How does a binder grip a helical surface where acidic side chains and glutamines lie among aromatic and aliphatic ones? The polar groups need partners to replace the water they lose, while the nonpolar patches need a close fit. That is the problem posed by this site on a DUF1993 domain-containing protein from Cellvibrionaceae, and the binder here is a nanobody.

Target sequence: MLASAPNIFIYYLDRLAFILQKIDVMAGDETLQARLTDDMLPLINHVRACANFSLRGCCPLIGQPAVSFENEINSFDGLQQQIEQTIAYLNSLVITEANLPKSVQDKAGFATVTLGPYEYLFQYIFPNFYFHLNMVYAIARQQGVPLSKQDYDAYHKYPTGFSFER

Starting nanobody: EVQLVESGGGLVQPGGSLRLSCAASGFTFRKYYMSWVRQAPGKGLEWVSYISRFGGVTNYADSVKGRFTISRDNSKNTLYLQMNSLRAEDTASYYCARALTMFAPLDVWGQGTLVTVSS

Predicted starting complex, target first:
Amino acid sequence: MLASAPNIFIYYLDRLAFILQKIDVMAGDETLQARLTDDMLPLINHVRACANFSLRGCCPLIGQPAVSFENEINSFDGLQQQIEQTIAYLNSLVITEANLPKSVQDKAGFATVTLGPYEYLFQYIFPNFYFHLNMVYAIARQQGVPLSKQDYDAYHKYPTGFSFER
Amino acid sequence: EVQLVESGGGLVQPGGSLRLSCAASGFTFRKYYMSWVRQAPGKGLEWVSYISRFGGVTNYADSVKGRFTISRDNSKNTLYLQMNSLRAEDTASYYCARALTMFAPLDVWGQGTLVTVSS
């Protein structure tokens, strides 16, 4: 249930780390500054936001303020360090159903939301975590990195050279 | 050529200590998780420990927790296993192996170094 949330975030942060390695090898550092459109965040900021949302999701569920392991090393190594420290912290968390807060407050852009723990995690936090993960995937695809859902979730399988082209 | 070479095995008495090393070459060492896996004579493979790219995440099998310490030096492309309070059941060939991420399969293995714990 909610106690499983750290493990779910860890799984997909590990997938994010995998995708970043593929971007690093195939496209290099300039991809970190690529954007879907000029008025949206660059890839590097989506990576950092993805990691931060996992902590914003879990820390309040144990009565703690959200922490962040964001650093100023604006490279693939810096991103991998942030992800690694985020995973390490999530591994240390124990969320118990009996001790969940009745509500959690968070700032969503310029709005303040106050939500029960179930709605907070499943209707607010997870969608935003996946939004940023998907933006990393989409920007990398736009930049020519040959990602597929297999890279994204490791559940999907595709034969080599498979394409949806008509 | 991607290569992992273990060293530091040998004969040691129960209660003793050994430090294993694994020298990596042919790939960017800091971009990989590293693991130790062991195989006791006549037995299957047993995962021992892993360490993340920068050392921030480590994990151990229950059988070695508190006695073994995994570490790495990315400047020397070397993985280590410090083994303290050795027991007869730690007798095995010890392999280092790499994986791209925490849950990725181990794709390159060393040839192993033998540790014998015996009076």

All structures and binding effects described here are computed, and none has been measured. Residues are numbered sequentially along each chain, with no antibody numbering scheme. Each variant is made from the best design so far, the incumbent, and compared with it. Every swap is in the nanobody.

Phe103, in the nanobody's CDR3, lies against the target's Tyr11 and Asp14 and makes a backbone hydrogen bond to Asp14. Claim: swapping Phe103 to Lys gives a better binder than the incumbent. Agree or disagree?

Prediction: Disagree; it binds worse. Lysine only grazes both residues, and the nanobody's Lys31 loses its packing on target Gln21, despite small gains elsewhere. A positive charge near Asp14 apparently cannot replace a ring against Tyr11.

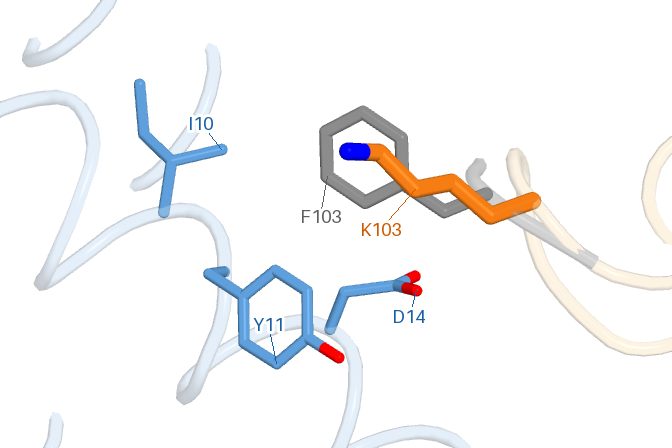
Phe103 to Lys, with the old side chain in gray, the new one in orange and the target's Ile10, Tyr11 and Asp14 in blue. In every panel, a dashed line is a polar contact in that particular model; a bond that most other predictions lack is treated as absent in the text.

Arg30, in CDR1, forms a salt bridge with the target's Asp77. What is the verdict on Arg30 to Asn: a help, a hindrance or neither?

Prediction: A hindrance. Asparagine makes no lasting contact with the target. Short and neutral, it probably cannot engage the carboxylate.

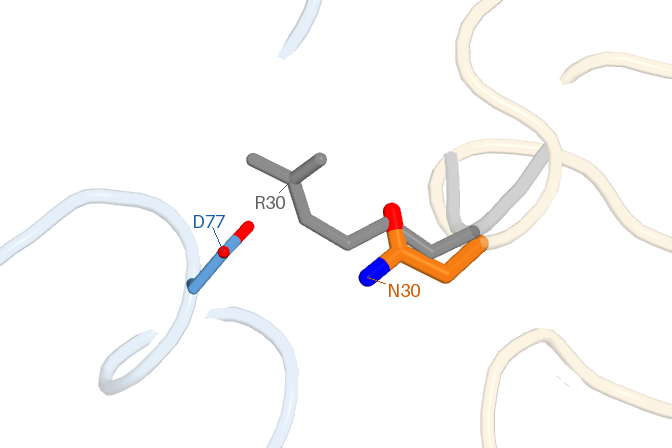
Arg30 to Asn, shown with the target's Asp77.

Phe54, in CDR2, rests on the target's Gln80, Gln81 and Glu84, with a backbone hydrogen bond to Glu84. Is the Phe54 to Gly variant a stronger binder than the incumbent?

Prediction: No, far weaker. The nanobody no longer has a reliable modelled position on the target. Glycine removes the whole side chain and loosens the loop, and either effect could contribute.

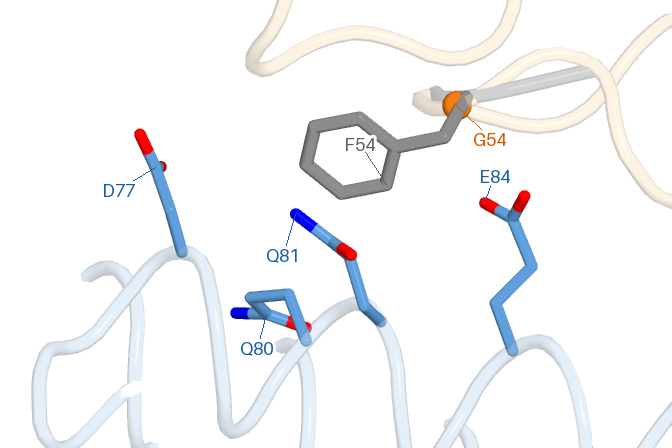
Phe54 to Gly, with the variant laid onto the earlier design's pose near the target's Gln80, Gln81 and Glu84.

Arg53 packs against and hydrogen-bonds to the target's Gln80, and makes a backbone hydrogen bond to Glu84. Would the Arg53 to His variant outcompete the incumbent?

Prediction: No, it would plausibly lose. Histidine hardly meets either residue. Its short, rigid side chain seems a poor substitute for a long one that can lie along Gln80 and bond at its tip.

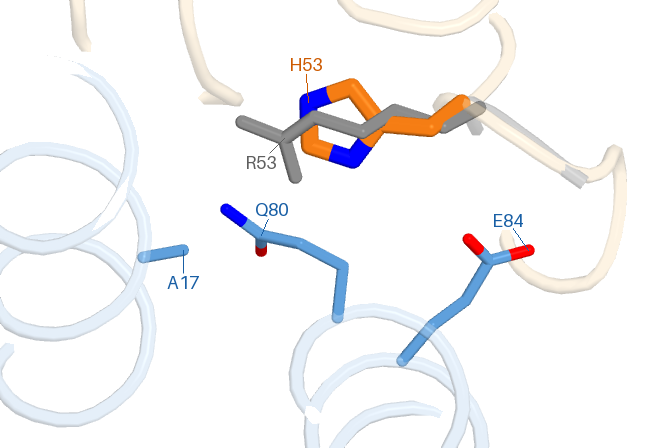
Arg53 to His, shown with the target's Ala17, Gln80 and Glu84.

Arg30 pairs with the target's Asp77, while Phe54 covers Gln80, Gln81 and Glu84. Claim: combining Arg30 to Asn with Phe54 to Tyr makes a better binder. Agree or disagree?

Prediction: Disagree; it binds far worse. No dependable pose emerges. The asparagine alone cost less, which casts suspicion on the tyrosine or on the combination.

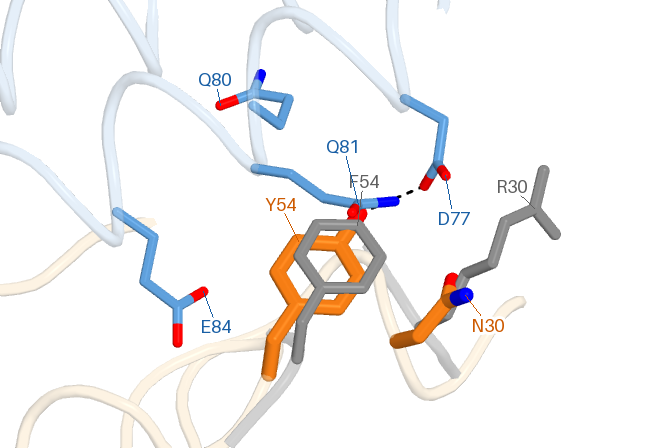
Arg30 to Asn and Phe54 to Tyr, shown with the target's Asp77, Gln80, Gln81 and Glu84.

Ser52, in CDR2, sits against the target's Glu84 and hydrogen-bonds to it. Does swapping Ser52 to Arg help binding, hinder it or do neither?

Prediction: It hinders greatly, and the placement of the nanobody becomes uncertain. Although arginine complements glutamate in charge, it is probably too bulky to reproduce serine's close fit.

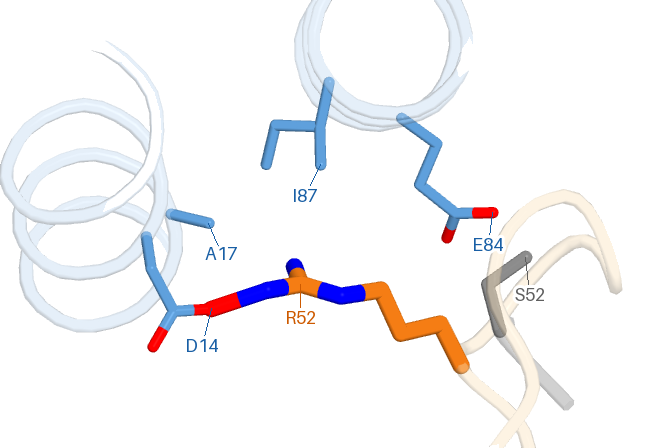
Ser52 to Arg, shown with the target's Asp14, Glu84 and Ile87.

Arg53 engages the target's Gln80, and both it and Gly55 make backbone hydrogen bonds to Glu84. Is a variant with Arg53 to Lys and Gly55 to Glu a stronger binder?

Prediction: No, weaker. Lys53 keeps the backbone bond but loses Gln80, and Glu55 scarcely reaches Glu84. Losing arginine's bonding head may matter, as may placing one acid near another, but the two swaps cannot be separated here.

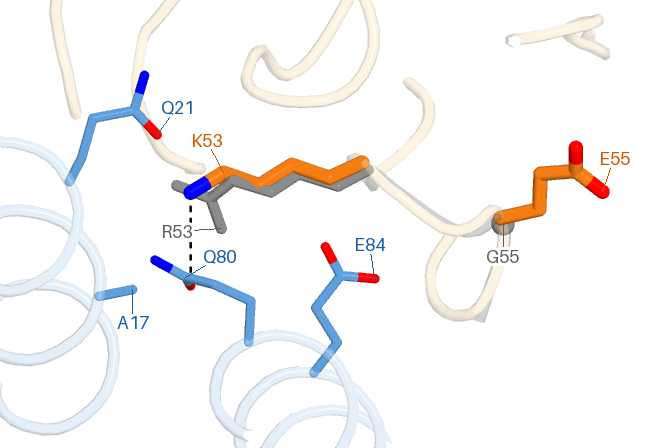
Arg53 to Lys and Gly55 to Glu, shown with the target's Gln21, Gln80 and Glu84.

The ring of Phe54 spans the target's Gln80, Gln81 and Glu84. Would Phe54 to Tyr, on its own, outcompete the incumbent?

Prediction: No, it would plausibly lose by a wide margin. Again there is no trustworthy pose, so this swap is enough to account for the earlier double variant's collapse. The added hydroxyl may lack room or a partner, though there are no contacts to confirm this.

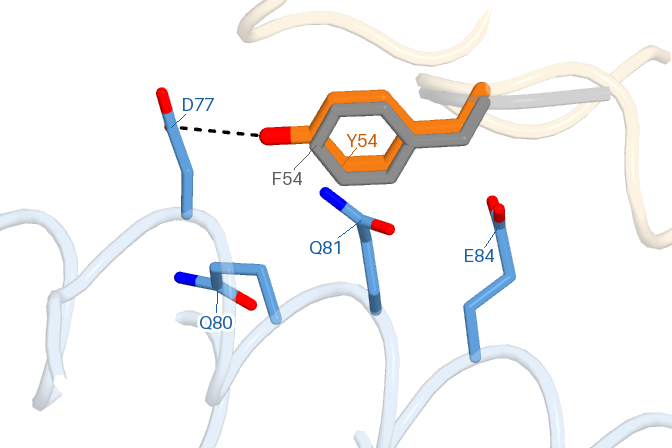
Phe54 to Tyr, shown with the target's Asp77, Gln80, Gln81 and Glu84.

Gly56, in CDR2, meets the target only through a backbone hydrogen bond to Glu84. Claim: the Gly56 to Leu variant is a better binder. Agree or disagree?

Prediction: Agree, it binds better, and it becomes the incumbent. Leucine keeps the bond and packs against the target's Glu84 and Gln85, while the neighboring Val57 picks up target Ile87. Glutamate and glutamine have nonpolar stems, and covering them likely supplies the gain.

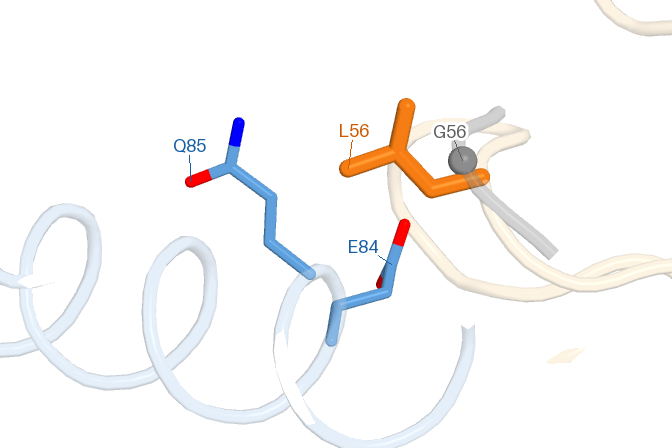
Gly56 to Leu, shown with the target's Glu84 and Gln85.

In the new incumbent, Phe103 still lies on the target's Tyr11 and Asp14. How does Phe103 to Leu rate: a help, a hindrance or neither?

Prediction: A hindrance. Leucine retains Tyr11 and the backbone bond but stops packing on Asp14, which the nanobody's Met102 now touches. Being hydrophobic seems insufficient without the breadth of a flat ring.

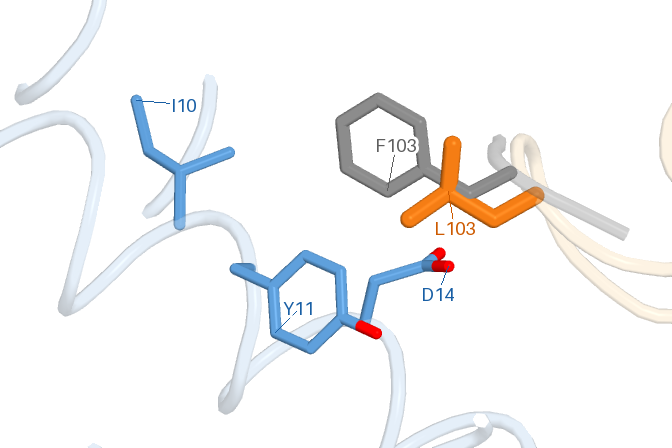
Phe103 to Leu, shown with the target's Ile10, Tyr11 and Asp14.

Thr101, in CDR3, hydrogen-bonds to the target's Asp14 and nestles against Asp14, Ala17 and Phe18. Is the Thr101 to Pro variant a stronger binder?

Prediction: No, weaker. Proline keeps only Phe18. The nanobody's Leu100 also loses target Gln21, and Phe103 loses its backbone bond to Asp14, though Arg53 and Met102 gain some packing. Proline has neither a hydroxyl nor a backbone NH to offer the acid, and its ring may distort the loop.

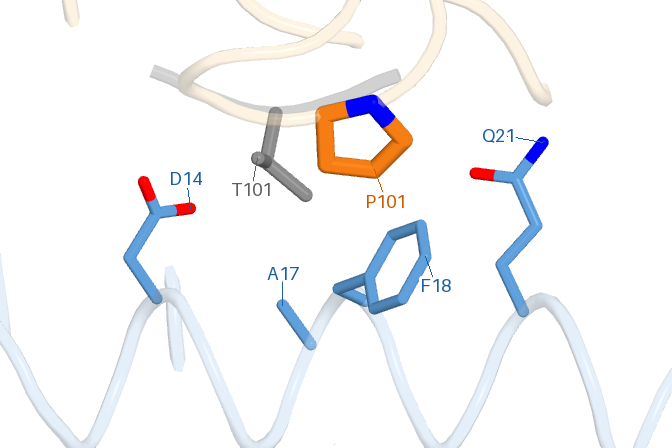
Thr101 to Pro, shown with the target's Asp14, Ala17, Phe18 and Gln21.

Phe103 combines packing on the target's Tyr11 and Asp14 with its backbone bond. Would Phe103 to Ala outcompete the incumbent?

Prediction: No, it would plausibly lose. Only the backbone bond to Asp14 survives at this position, although Met102 again settles against that acid. Together with the lysine and leucine variants, this suggests that the ring itself contributes.

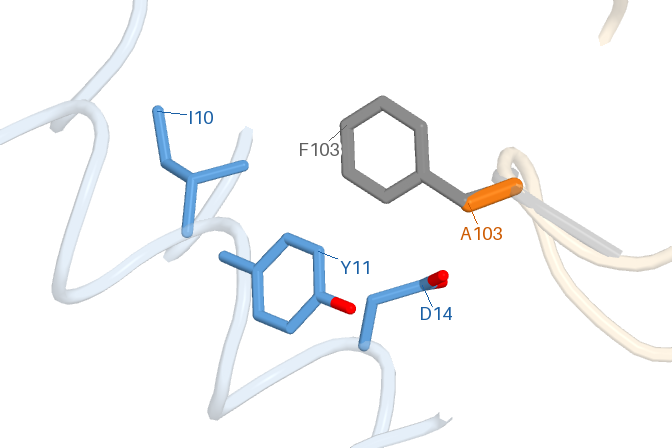
Phe103 to Ala, shown with the target's Ile10, Tyr11 and Asp14.

Arg30 holds the target's Asp77 in a salt bridge. Claim: the Arg30 to Lys variant is a better binder. Agree or disagree?

Prediction: Disagree; it is about equal, and the incumbent stays. Lysine forms the same bridge. Keeping a partner for Asp77 appears to matter more than which of these bases provides it.

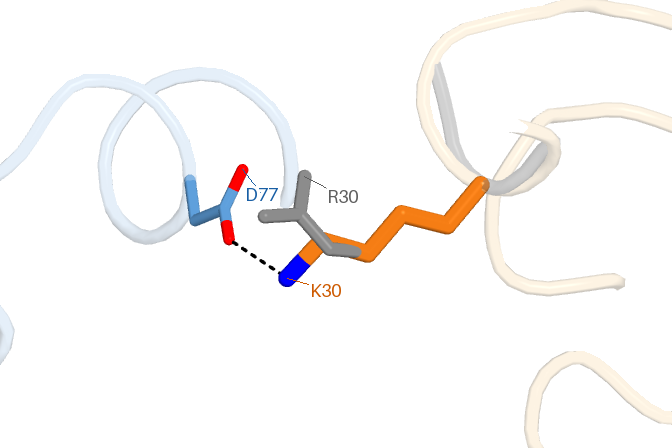
Arg30 to Lys, shown with the target's Asp77.

Phe54 lies across the target's Gln80, Gln81 and Glu84, now with Leu56 nearby. Is Phe54 to Glu a help, a hindrance or neither?

Prediction: A hindrance. Glutamate keeps the packing and backbone bond at Glu84 but gives up both glutamines. Elsewhere, Arg53 gains packing on target Gln80 and Thr101 loses it on Asp14. Reduced coverage and like charges probably both cost something. A pose does survive, unlike with glycine or tyrosine, but those variants lacked Leu56.

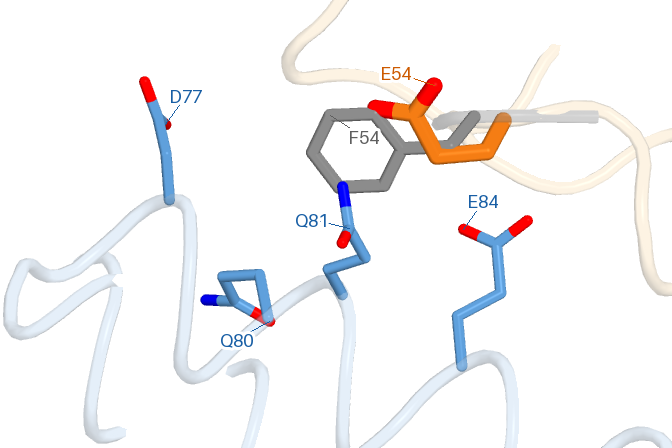
Phe54 to Glu, shown with the target's Asp77, Gln80, Gln81 and Glu84.

Ser52 still touches and hydrogen-bonds to the target's Glu84. With Leu56 in place, does Ser52 to Arg give a stronger binder?

Prediction: No, weaker, though this time it has a pose. Arginine brushes Glu84 without the hydrogen bond and reaches across to form a salt bridge with target Asp14. Meanwhile the nanobody's Thr101 loses its hold on Asp14, and Leu100 loses target Phe18. The new bridge seems to come at the expense of CDR3.

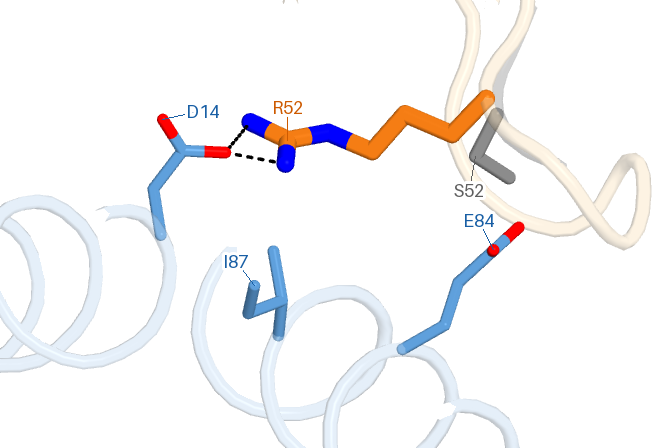
Ser52 to Arg, shown with the target's Asp14, Glu84 and Ile87.

Leu100, in CDR3, leans on the target's Phe18 and Gln21. Would the Leu100 to Val variant outcompete the incumbent?

Prediction: Yes, plausibly it would, and it takes over as incumbent. Valine keeps both contacts. The nanobody's Lys31 adds a backbone hydrogen bond to target Gln21, Arg53 packs on Gln80, and Met102 reaches Ile87. The shorter side chain may let the surrounding loops seat more snugly.

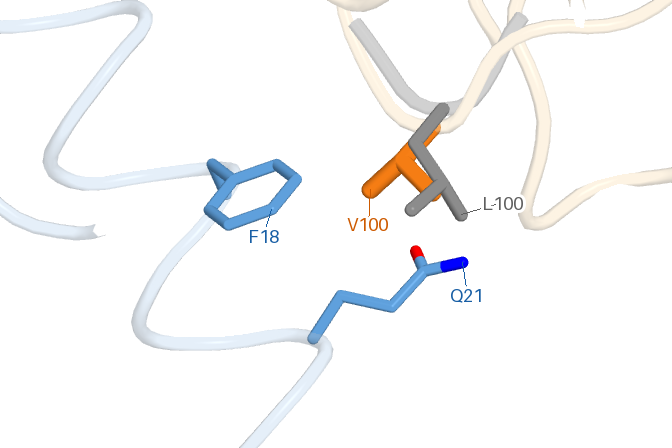
Leu100 to Val, shown with the target's Phe18 and Gln21.

Arg30 bridges to the target's Asp77, and Val57, in CDR2, sits on Ile87 and Ala88. Claim: Arg30 to His together with Val57 to Ile makes a better binder. Agree or disagree?

Prediction: Agree, it binds better, and both swaps are kept. His30 replaces the salt bridge with a hydrogen bond and packing against Asp77. Ile57 extends its position's contacts to target Glu84, while Met102 lets go of Ile87. Either the histidine ring or the larger aliphatic group could be responsible, since neither is tested alone.

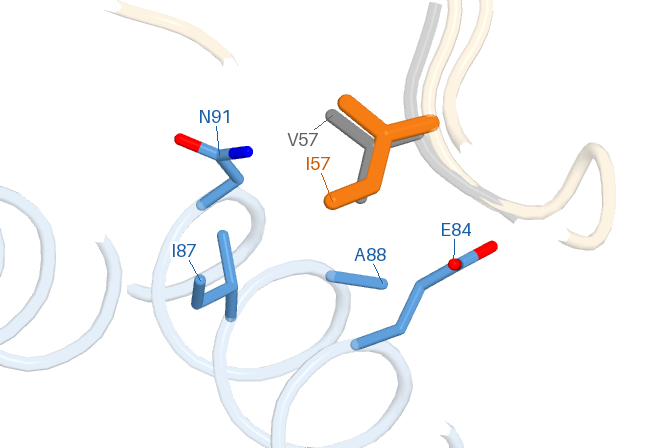
Val57 to Ile, shown with the target's Glu84, Ile87, Ala88 and Asn91.

That variant is the best overall, carrying Arg30 to His, Gly56 to Leu, Val57 to Ile and Leu100 to Val. It is predicted to bind far better than the starting nanobody, with a confidently modelled interface.

Final nanobody: EVQLVESGGGLVQPGGSLRLSCAASGFTFHKYYMSWVRQAPGKGLEWVSYISRFGLITNYADSVKGRFTISRDNSKNTLYLQMNSLRAEDTASYYCARAVTMFAPLDVWGQGTLVTVSS

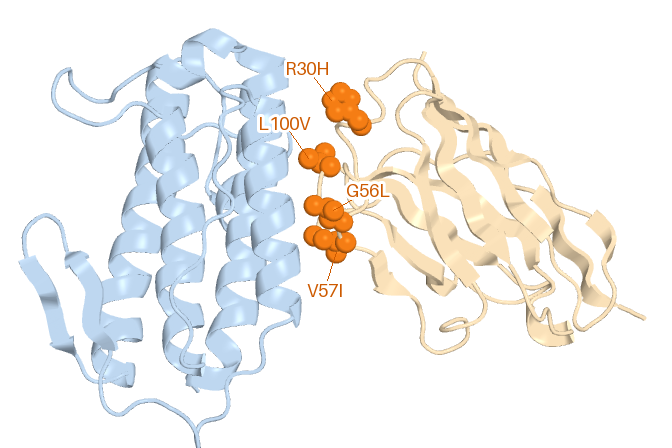
The whole final complex, with the target in pale blue, the nanobody in pale orange and the side chains that differ from the start as orange spheres.

So what does this target want from a binder? The predictions favor a CDR2 wrapped around the target's Glu84, with a small hydroxyl-bearing Ser52 and backbone hydrogen bonds from binder positions 53 to 56. Around that core they favor Arg53 against target Gln80, Phe54 across Gln80, Gln81 and Glu84, and aliphatic side chains at binder positions 56 and 57 to cover target Gln85, Ile87 and Ala88.

In CDR3, they favor Thr101 and the neighboring backbone bonding to target Asp14, the ring of Phe103 on target Tyr11, and a compact Val100 against target Phe18 and Gln21. In CDR1, Lys31 pairs with target Asp24 in the model, and position 30 should engage Asp77, as arginine, lysine and histidine all do.

The predictions disfavor asparagine at binder position 30, histidine at 53, proline at 101 and every tested replacement of either phenylalanine, even tyrosine at 54. They also disfavor adding positive charge at 52 or 103 simply because an acid is nearby. On this surface, they reward preserving the hydrogen bonds to the target's acids and fitting nonpolar side chains closely around them.